Designing a minibinder against a Fido domain protein

The target is a Fido domain-containing protein from Actinomycetes. Its site is a group of helices and adjoining loops, where hydrophobic side chains lie among charged ones.

Target sequence: MTRYLTTEQLLYYGRLAVEHGQLHVRDWGLVESALYRPQASAFGQDAYPDVWTKAAALLQSLATNHAFVDGNKRTALAATYAFLRLNNERLTIYNDDAVGLVLAVATGQLADIEKIAEALRAGAE

Starting 64-residue minibinder: MDKALQKALDRLAKLYNKFKEENKDDPKKVKELKQDFQILFNALSIGTEEKKKQVRKKMKEVFS

Folding the sequences together gives this model.
């Protein structure tokens, strides 16, 4: 059964990822939209059927929707990590590979959810 | 040296060291904590090349 981040958990991890520990919300609706997207369903079935596609949807939304005044990409990485850990998976791309993935998603260079999920899952085992 | 970034790095290091000490008798958990905190440090490296260098230096001190 998939566990989803609460708003409080998102802010906790995002604050760890920003320089001043200050994560200022620009648009609360966009925060909630990003947190809900992994749970979205269509035709009675999950739009994102596994933990990795759910994580990809979360990452993409946070990296691109500008919910925060600053720290959107950093929060997106931290939140994606936290979501996977909450579901007993571990993000294993580190250093420049993790940064490169977030930047590719944020710029739209990598926009296909399945490919984002594949990149997140790479090296998981 | 970015002083705000340094404060954030020091805060992460303190939290990591606290959890490591709390779990020192569980080597599997300590290994997992190291991997988990490396991701959090990497999030702070998103930015200029100077920020990346500062983060990498701190990570070497913390995880060496």
């Amino acid at each position: 059964m998939t566990r989803y981040l609460t708003t409080e958990q998102l802010l906790y991890y995002g604050r760890l990822a920003v320089e001043h520990g200050q994560l200022h919300v620009r648009d609360w609706g966009l925060v909630e939209s990003a947190l809900y997207r992994p749970q979205a369903s269509a035709f009675g079935q999950d739009a994102y059927p596994d933990v990795w596609t759910k994580a990809a949807a979360l990452l993409q939304s946070l990296a691109t929707n500008h919910a925060f005044v600053d720290g959107n990409k950093r929060t997106a990485l931290a939140a994606t990590y936290a979501f996977l850990r909450l579901n007993n998976e571990r993000l294993t791309i580190y250093n420049d590979d993790a940064v490169g993935l977030v930047l590719a998603v944020a710029t739209g260079q990598l926009a296909d959810i399945e490919k984002i999920a594949e990149a997140l899952r790479a090296g998981a085992e | 040296m970015d002083k705000a970034l340094q404060k954030a790095l020091d805060r992460l290091a303190k939290l990591y060291n606290k959890f490591k000490e709390e779990n020192k008798d569980d080597p599997k958990k300590v290994k997992e904590l190291k991997q988990d905190f490396q991701i959090l440090f990497n999030a702070l490296s998103i930015g200029t090349e100077e920020k990346k260098k500062q983060v990498r230096k701190k990570m070497k001190e913390v995880f060496s």

At the start, binder helix 1 lies along target residues R15 to H20. Helix 2 runs past the target's R90, Y81 and L77, the following loop reaches target V99, and helix 3 pairs a lysine with target E19.

All structures and outcomes here are computed, not measured. Each mutant changes the incumbent, the best binder so far, and is compared with it.

1. What happens when helix 2 takes two acids, N42E and A43E? Result: computed binding goes down. The original residues touch target N95 and L77, respectively, whereas the mutant cannot be placed reliably. Burying a charge beside a leucine may be costly, but neither change is tested alone.

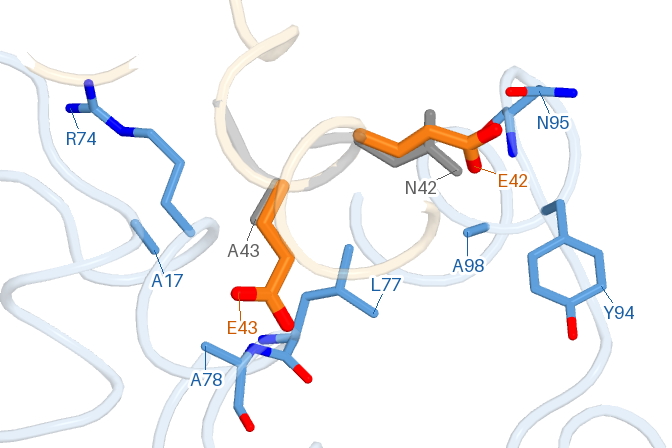
N42E and A43E laid onto the incumbent's pose, with old side chains gray, new ones orange and target residues, including L77 and N95, blue. In every panel, a dashed line is a polar contact in that particular model; the discussion ignores those that don't recur across predictions.

2. How does A8R in helix 1 fare? Result: it is expected to reduce affinity. Alanine rests against target E19, and with arginine the model finds no dependable arrangement. Although arginine could pair with that glutamate, there may be too little room for it.

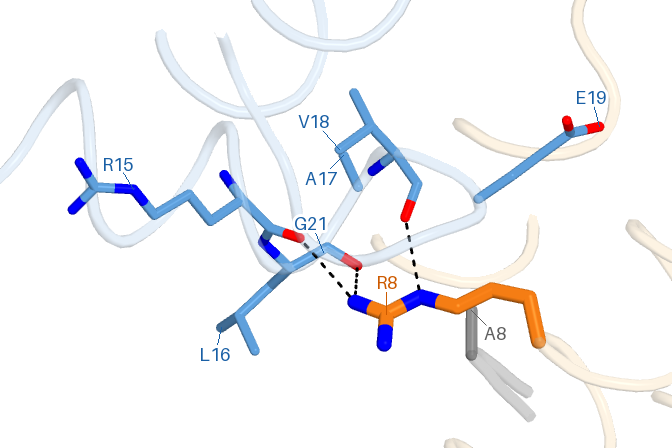
A8R near target R15, V18 and E19.

3. What do I39M in helix 2 and K51H in helix 3 do together? Result: predicted binding is essentially unchanged, and the incumbent stays. Methionine keeps contact with target Y81 and trades target L91 and Y94 for L77. Histidine gives up the salt bridge to target E19 but also removes a positive charge near target R74. Binder N42 and I46 gain hydrogen bonds, so gains and losses may cancel.

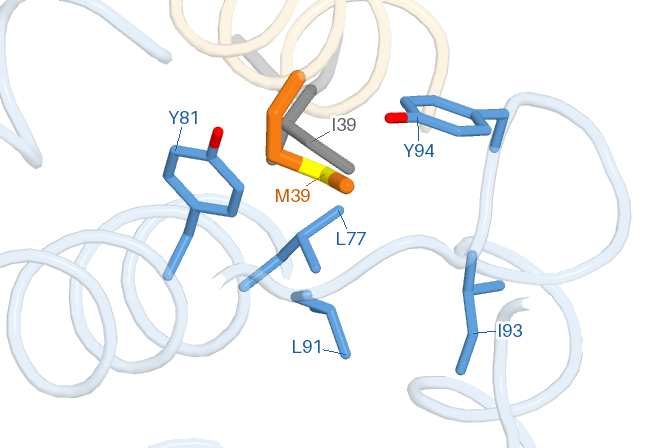
I39M among target L77, Y81, L91 and Y94.

4. What about two tyrosines, L12Y in helix 1 and D36Y in helix 2? Result: the mutant is less likely to bind, by the model. In the incumbent, L12 touches target L16, while D36 hydrogen-bonds to target Y81 and forms salt bridges with target R85 and R90. The mutant's placement is uncertain. Losing the acid between two arginines is a plausible cause, as is the added bulk at position 12.

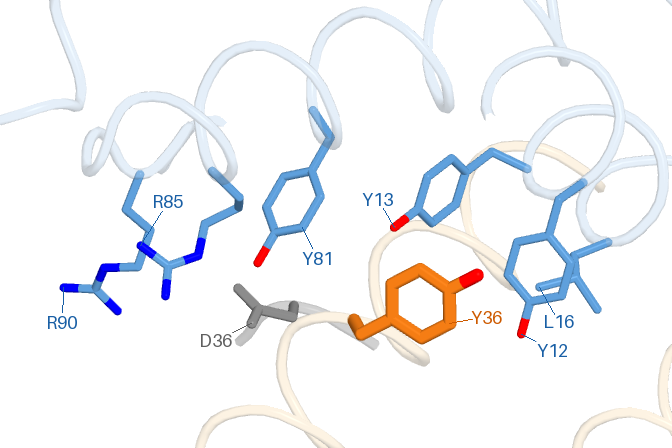
D36Y beside target Y81, R85 and R90.

5. What follows from R11W in helix 1 with I46A in the loop after helix 2? Result: predicted binding is reduced. Binder R11 hydrogen-bonds to the backbone of target R15, and I46 lies against target K73, R74 and V99. No trustworthy complex emerges for the mutant. Tryptophan may miss the hydrogen bond, and alanine offers much less hydrophobic surface.

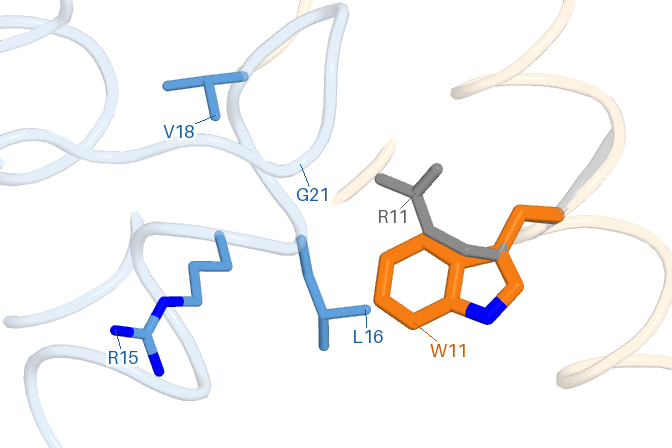
R11W laid onto the incumbent's pose near target R15 and V18.

6. Does A43V, a small enlargement in helix 2, matter? Result: it is computed to be unfavorable. Alanine contacts target L77, but with valine the binder's position is unresolved. The branched side chain may fit poorly among its present neighbors, though there are no contacts to confirm this.

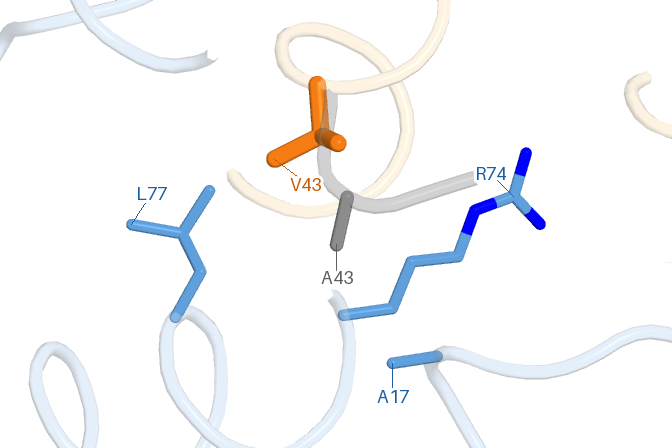
A43V near target A17, R74 and L77.

7. How do the aromatic changes R11Y and I46F compare with the incumbent? Result: computed binding falls. The model cannot settle on a docked arrangement. Rigid rings may be poor substitutes for arginine's reach to the target backbone or isoleucine's fit beside target V99, and either could be responsible.

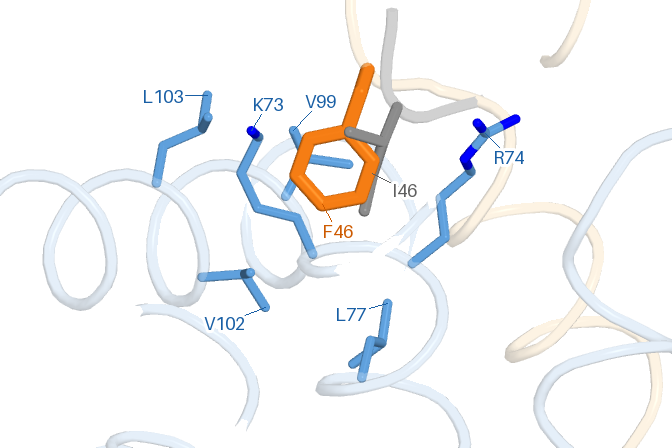
I46F among target K73, R74, V99 and V102.

8. What comes of Q35G and I39P within helix 2? Result: predicted binding stays about level, and neither change is kept. Glycine loses the hydrogen bond to target R90 and the contact with target Y94, while proline retains only target Y81. Binder E32 loses its salt bridge, and the I46 backbone gains a hydrogen bond to target R74. The contacts do not explain this tolerance, especially for two residues that usually destabilize helices.

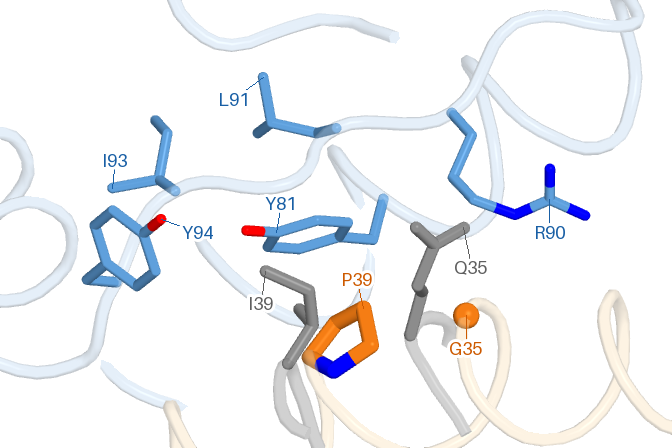
Q35G and I39P near target Y81, R90 and Y94.

9. What is the effect of R11H with E32Y in helix 2? Result: the pair is expected to reduce affinity. The mutant has no reliable docking. Tyrosine cannot reproduce the salt bridge from E32 to target R90, and histidine may be too short to reach the backbone of target R15.

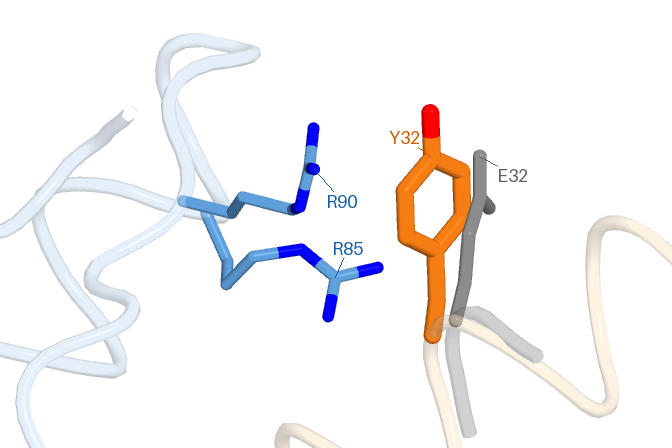
E32Y beside target R85 and R90.

10. How does helix 2 respond to I39F and L44F? Result: computed binding goes up sharply, and this mutant becomes the incumbent. F39 keeps target Y81 and L91 and exchanges Y94 for L77. F44 extends leucine's contacts with target A17 and V18 to L16 and E19. The binder's I46 backbone gains a hydrogen bond to target R74, while A4 lets go of target H20 and E32 of target R90. The larger rings probably fill the hydrophobic surface better, although their contributions cannot be separated.

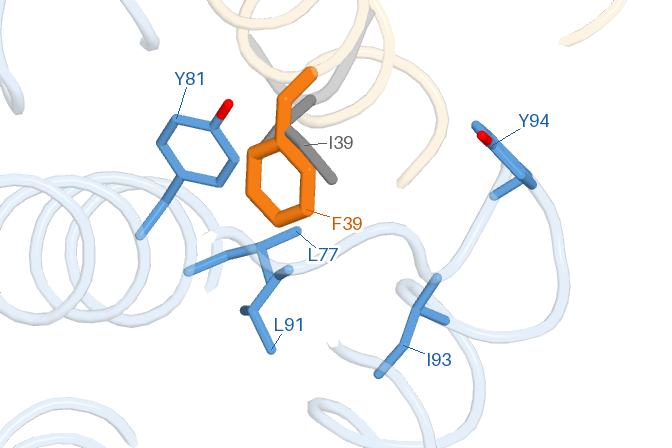
I39F among target L77, Y81 and L91.

11. What does N42T in helix 2 do? Result: predicted binding is improved, and the change is carried forward. Asparagine touches and hydrogen-bonds to target N95. Threonine bonds to that residue's backbone and also contacts target Y94, though binder F44 loses target L16. A compact side chain with both a hydroxyl and a methyl seems to suit this target loop.

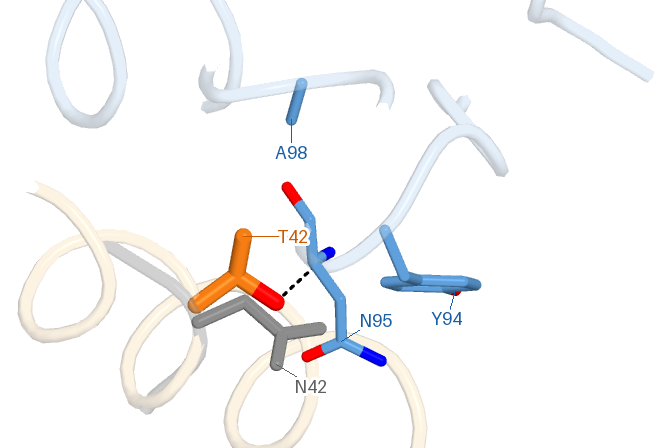
N42T near target Y94, N95 and A98.

12. What about the adjacent changes A43E and F44Y? Result: the mutant is far less likely to bind, by the model. In the incumbent, A43 only grazes target A17, R74 and L77, and F44 covers target A17 to E19. The mutant's binding mode is uncertain. Both changes add polar groups that may be costly to bury.

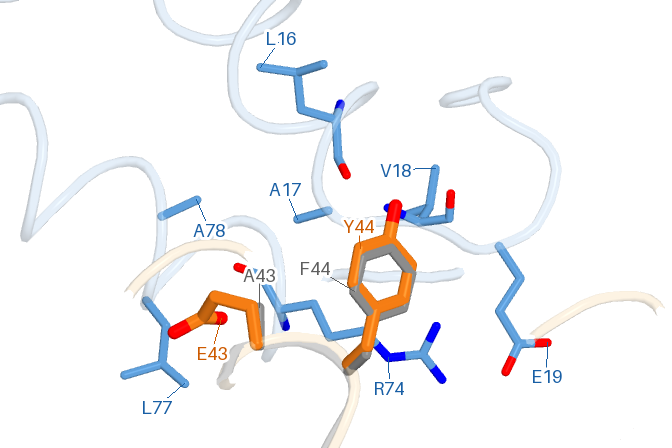
A43E and F44Y laid onto the incumbent's pose near target A17, V18, R74 and L77.

13. How does A43V fare here, alongside S45L in the same helix? Result: the pair is expected to enhance affinity and joins the incumbent. The old residues only brush the target, whereas V43 nestles against target A17, R74 and A78, and L45 meets target N95. Binder R56 gains a salt bridge to target D96 and L12 touches target L16, though T42 loses its hydrogen bond to the target backbone. Valine was computed to be unfavorable in the starting design, so its effect may depend on L45 or the changes already kept.

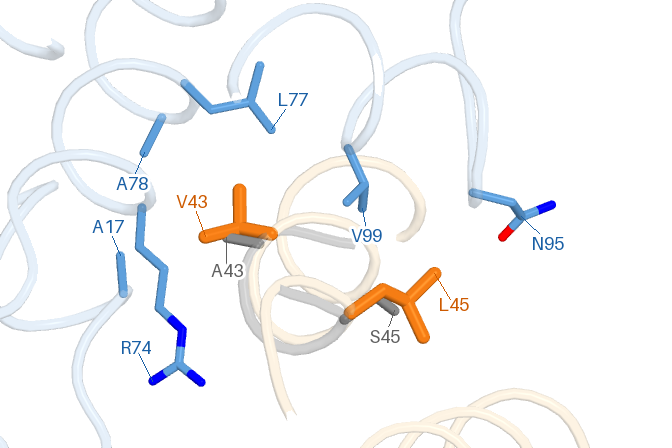
A43V and S45L near target A17, R74, A78 and N95.

14. What happens with L12Y and Q35T? Result: computed binding drops steeply. In the incumbent, L12 contacts target L16 and Q35 hydrogen-bonds to target R90, but the mutant cannot be docked with confidence. Position 35 tolerated glycine earlier, so suspicion falls on L12Y, although no mutant isolates it.

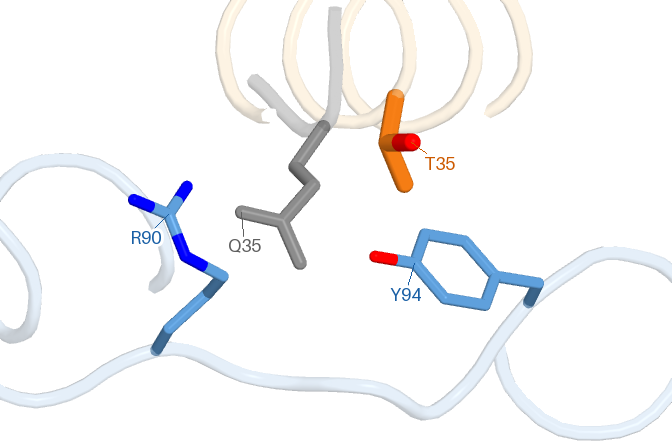
Q35T laid onto the incumbent's pose beside target R90 and Y94.

15. Do Q35L and L45M make a difference? Result: predicted binding is about the same, so the incumbent remains. L35 still lies against target R90 without glutamine's hydrogen bond, and M45 takes over the contact with target N95. Binder E32 gains a salt bridge to target R85, while K51 comes near the like charge of target R74. The hydrogen bond at position 35 appears dispensable.

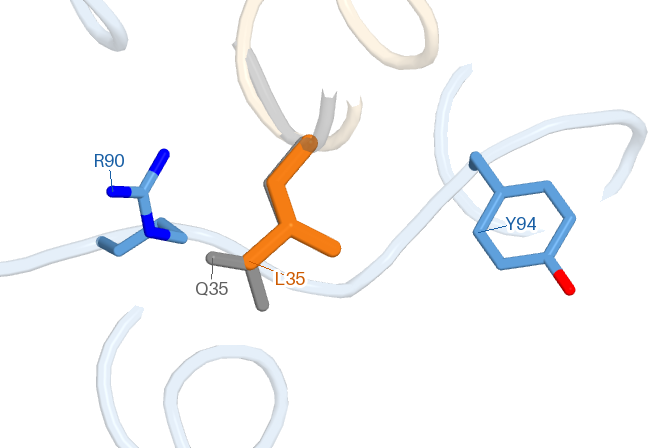
Q35L beside target R90 and Y94.

16. What do V43I and K51L bring? Result: they are computed to be strongly unfavorable. Isoleucine keeps valine's contacts and adds target L77. Leucine loses the salt bridge to target E19 and makes no lasting contact in its place. The missing charge pair is a likely cause, though crowding at position 43 is also possible.

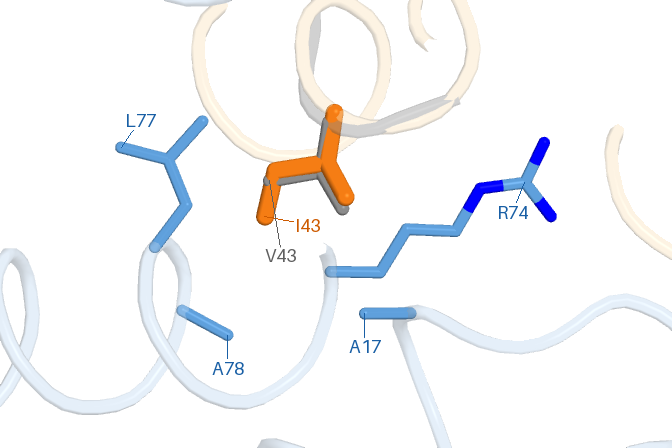
V43I among target A17, R74, L77 and A78.

The best design overall is mutant 13, which carries I39F, N42T, A43V, L44F and S45L. Its predicted binding is far better than the starting design's, and its interface is modelled with confidence.

Final sequence: MDKALQKALDRLAKLYNKFKEENKDDPKKVKELKQDFQFLFTVFLIGTEEKKKQVRKKMKEVFS

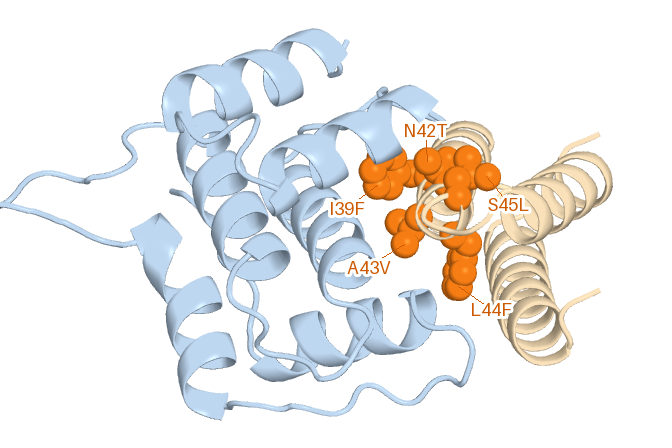
The final complex, with the target pale blue, the binder pale orange and side chains that differ from the start as orange spheres.

For this target, the predictions favor a hydrophobic face on binder helix 2. F39 lies against target L77, Y81, L91 and Y94, F44 covers target A17 to E19, and a small nonpolar residue at 43 suits the space between them, its best size apparently depending on its neighbors. Threonine at 42 and leucine or methionine at 45 meet target N95, while I46 lies against target K73, R74, L77, V99 and V102.

Around this core, the predictions favor keeping binder D36 by target R85 and R90, R11 by the target backbone, and K51 and R56 opposite target E19 and D96, although none is tested alone. Position 35 is more forgiving. They disfavor arginine at 8 and, on the evidence of paired changes only, glutamate at 43, tyrosine at 12, 36 or 44, rings at 11, alanine or phenylalanine at 46, and V43I combined with K51L.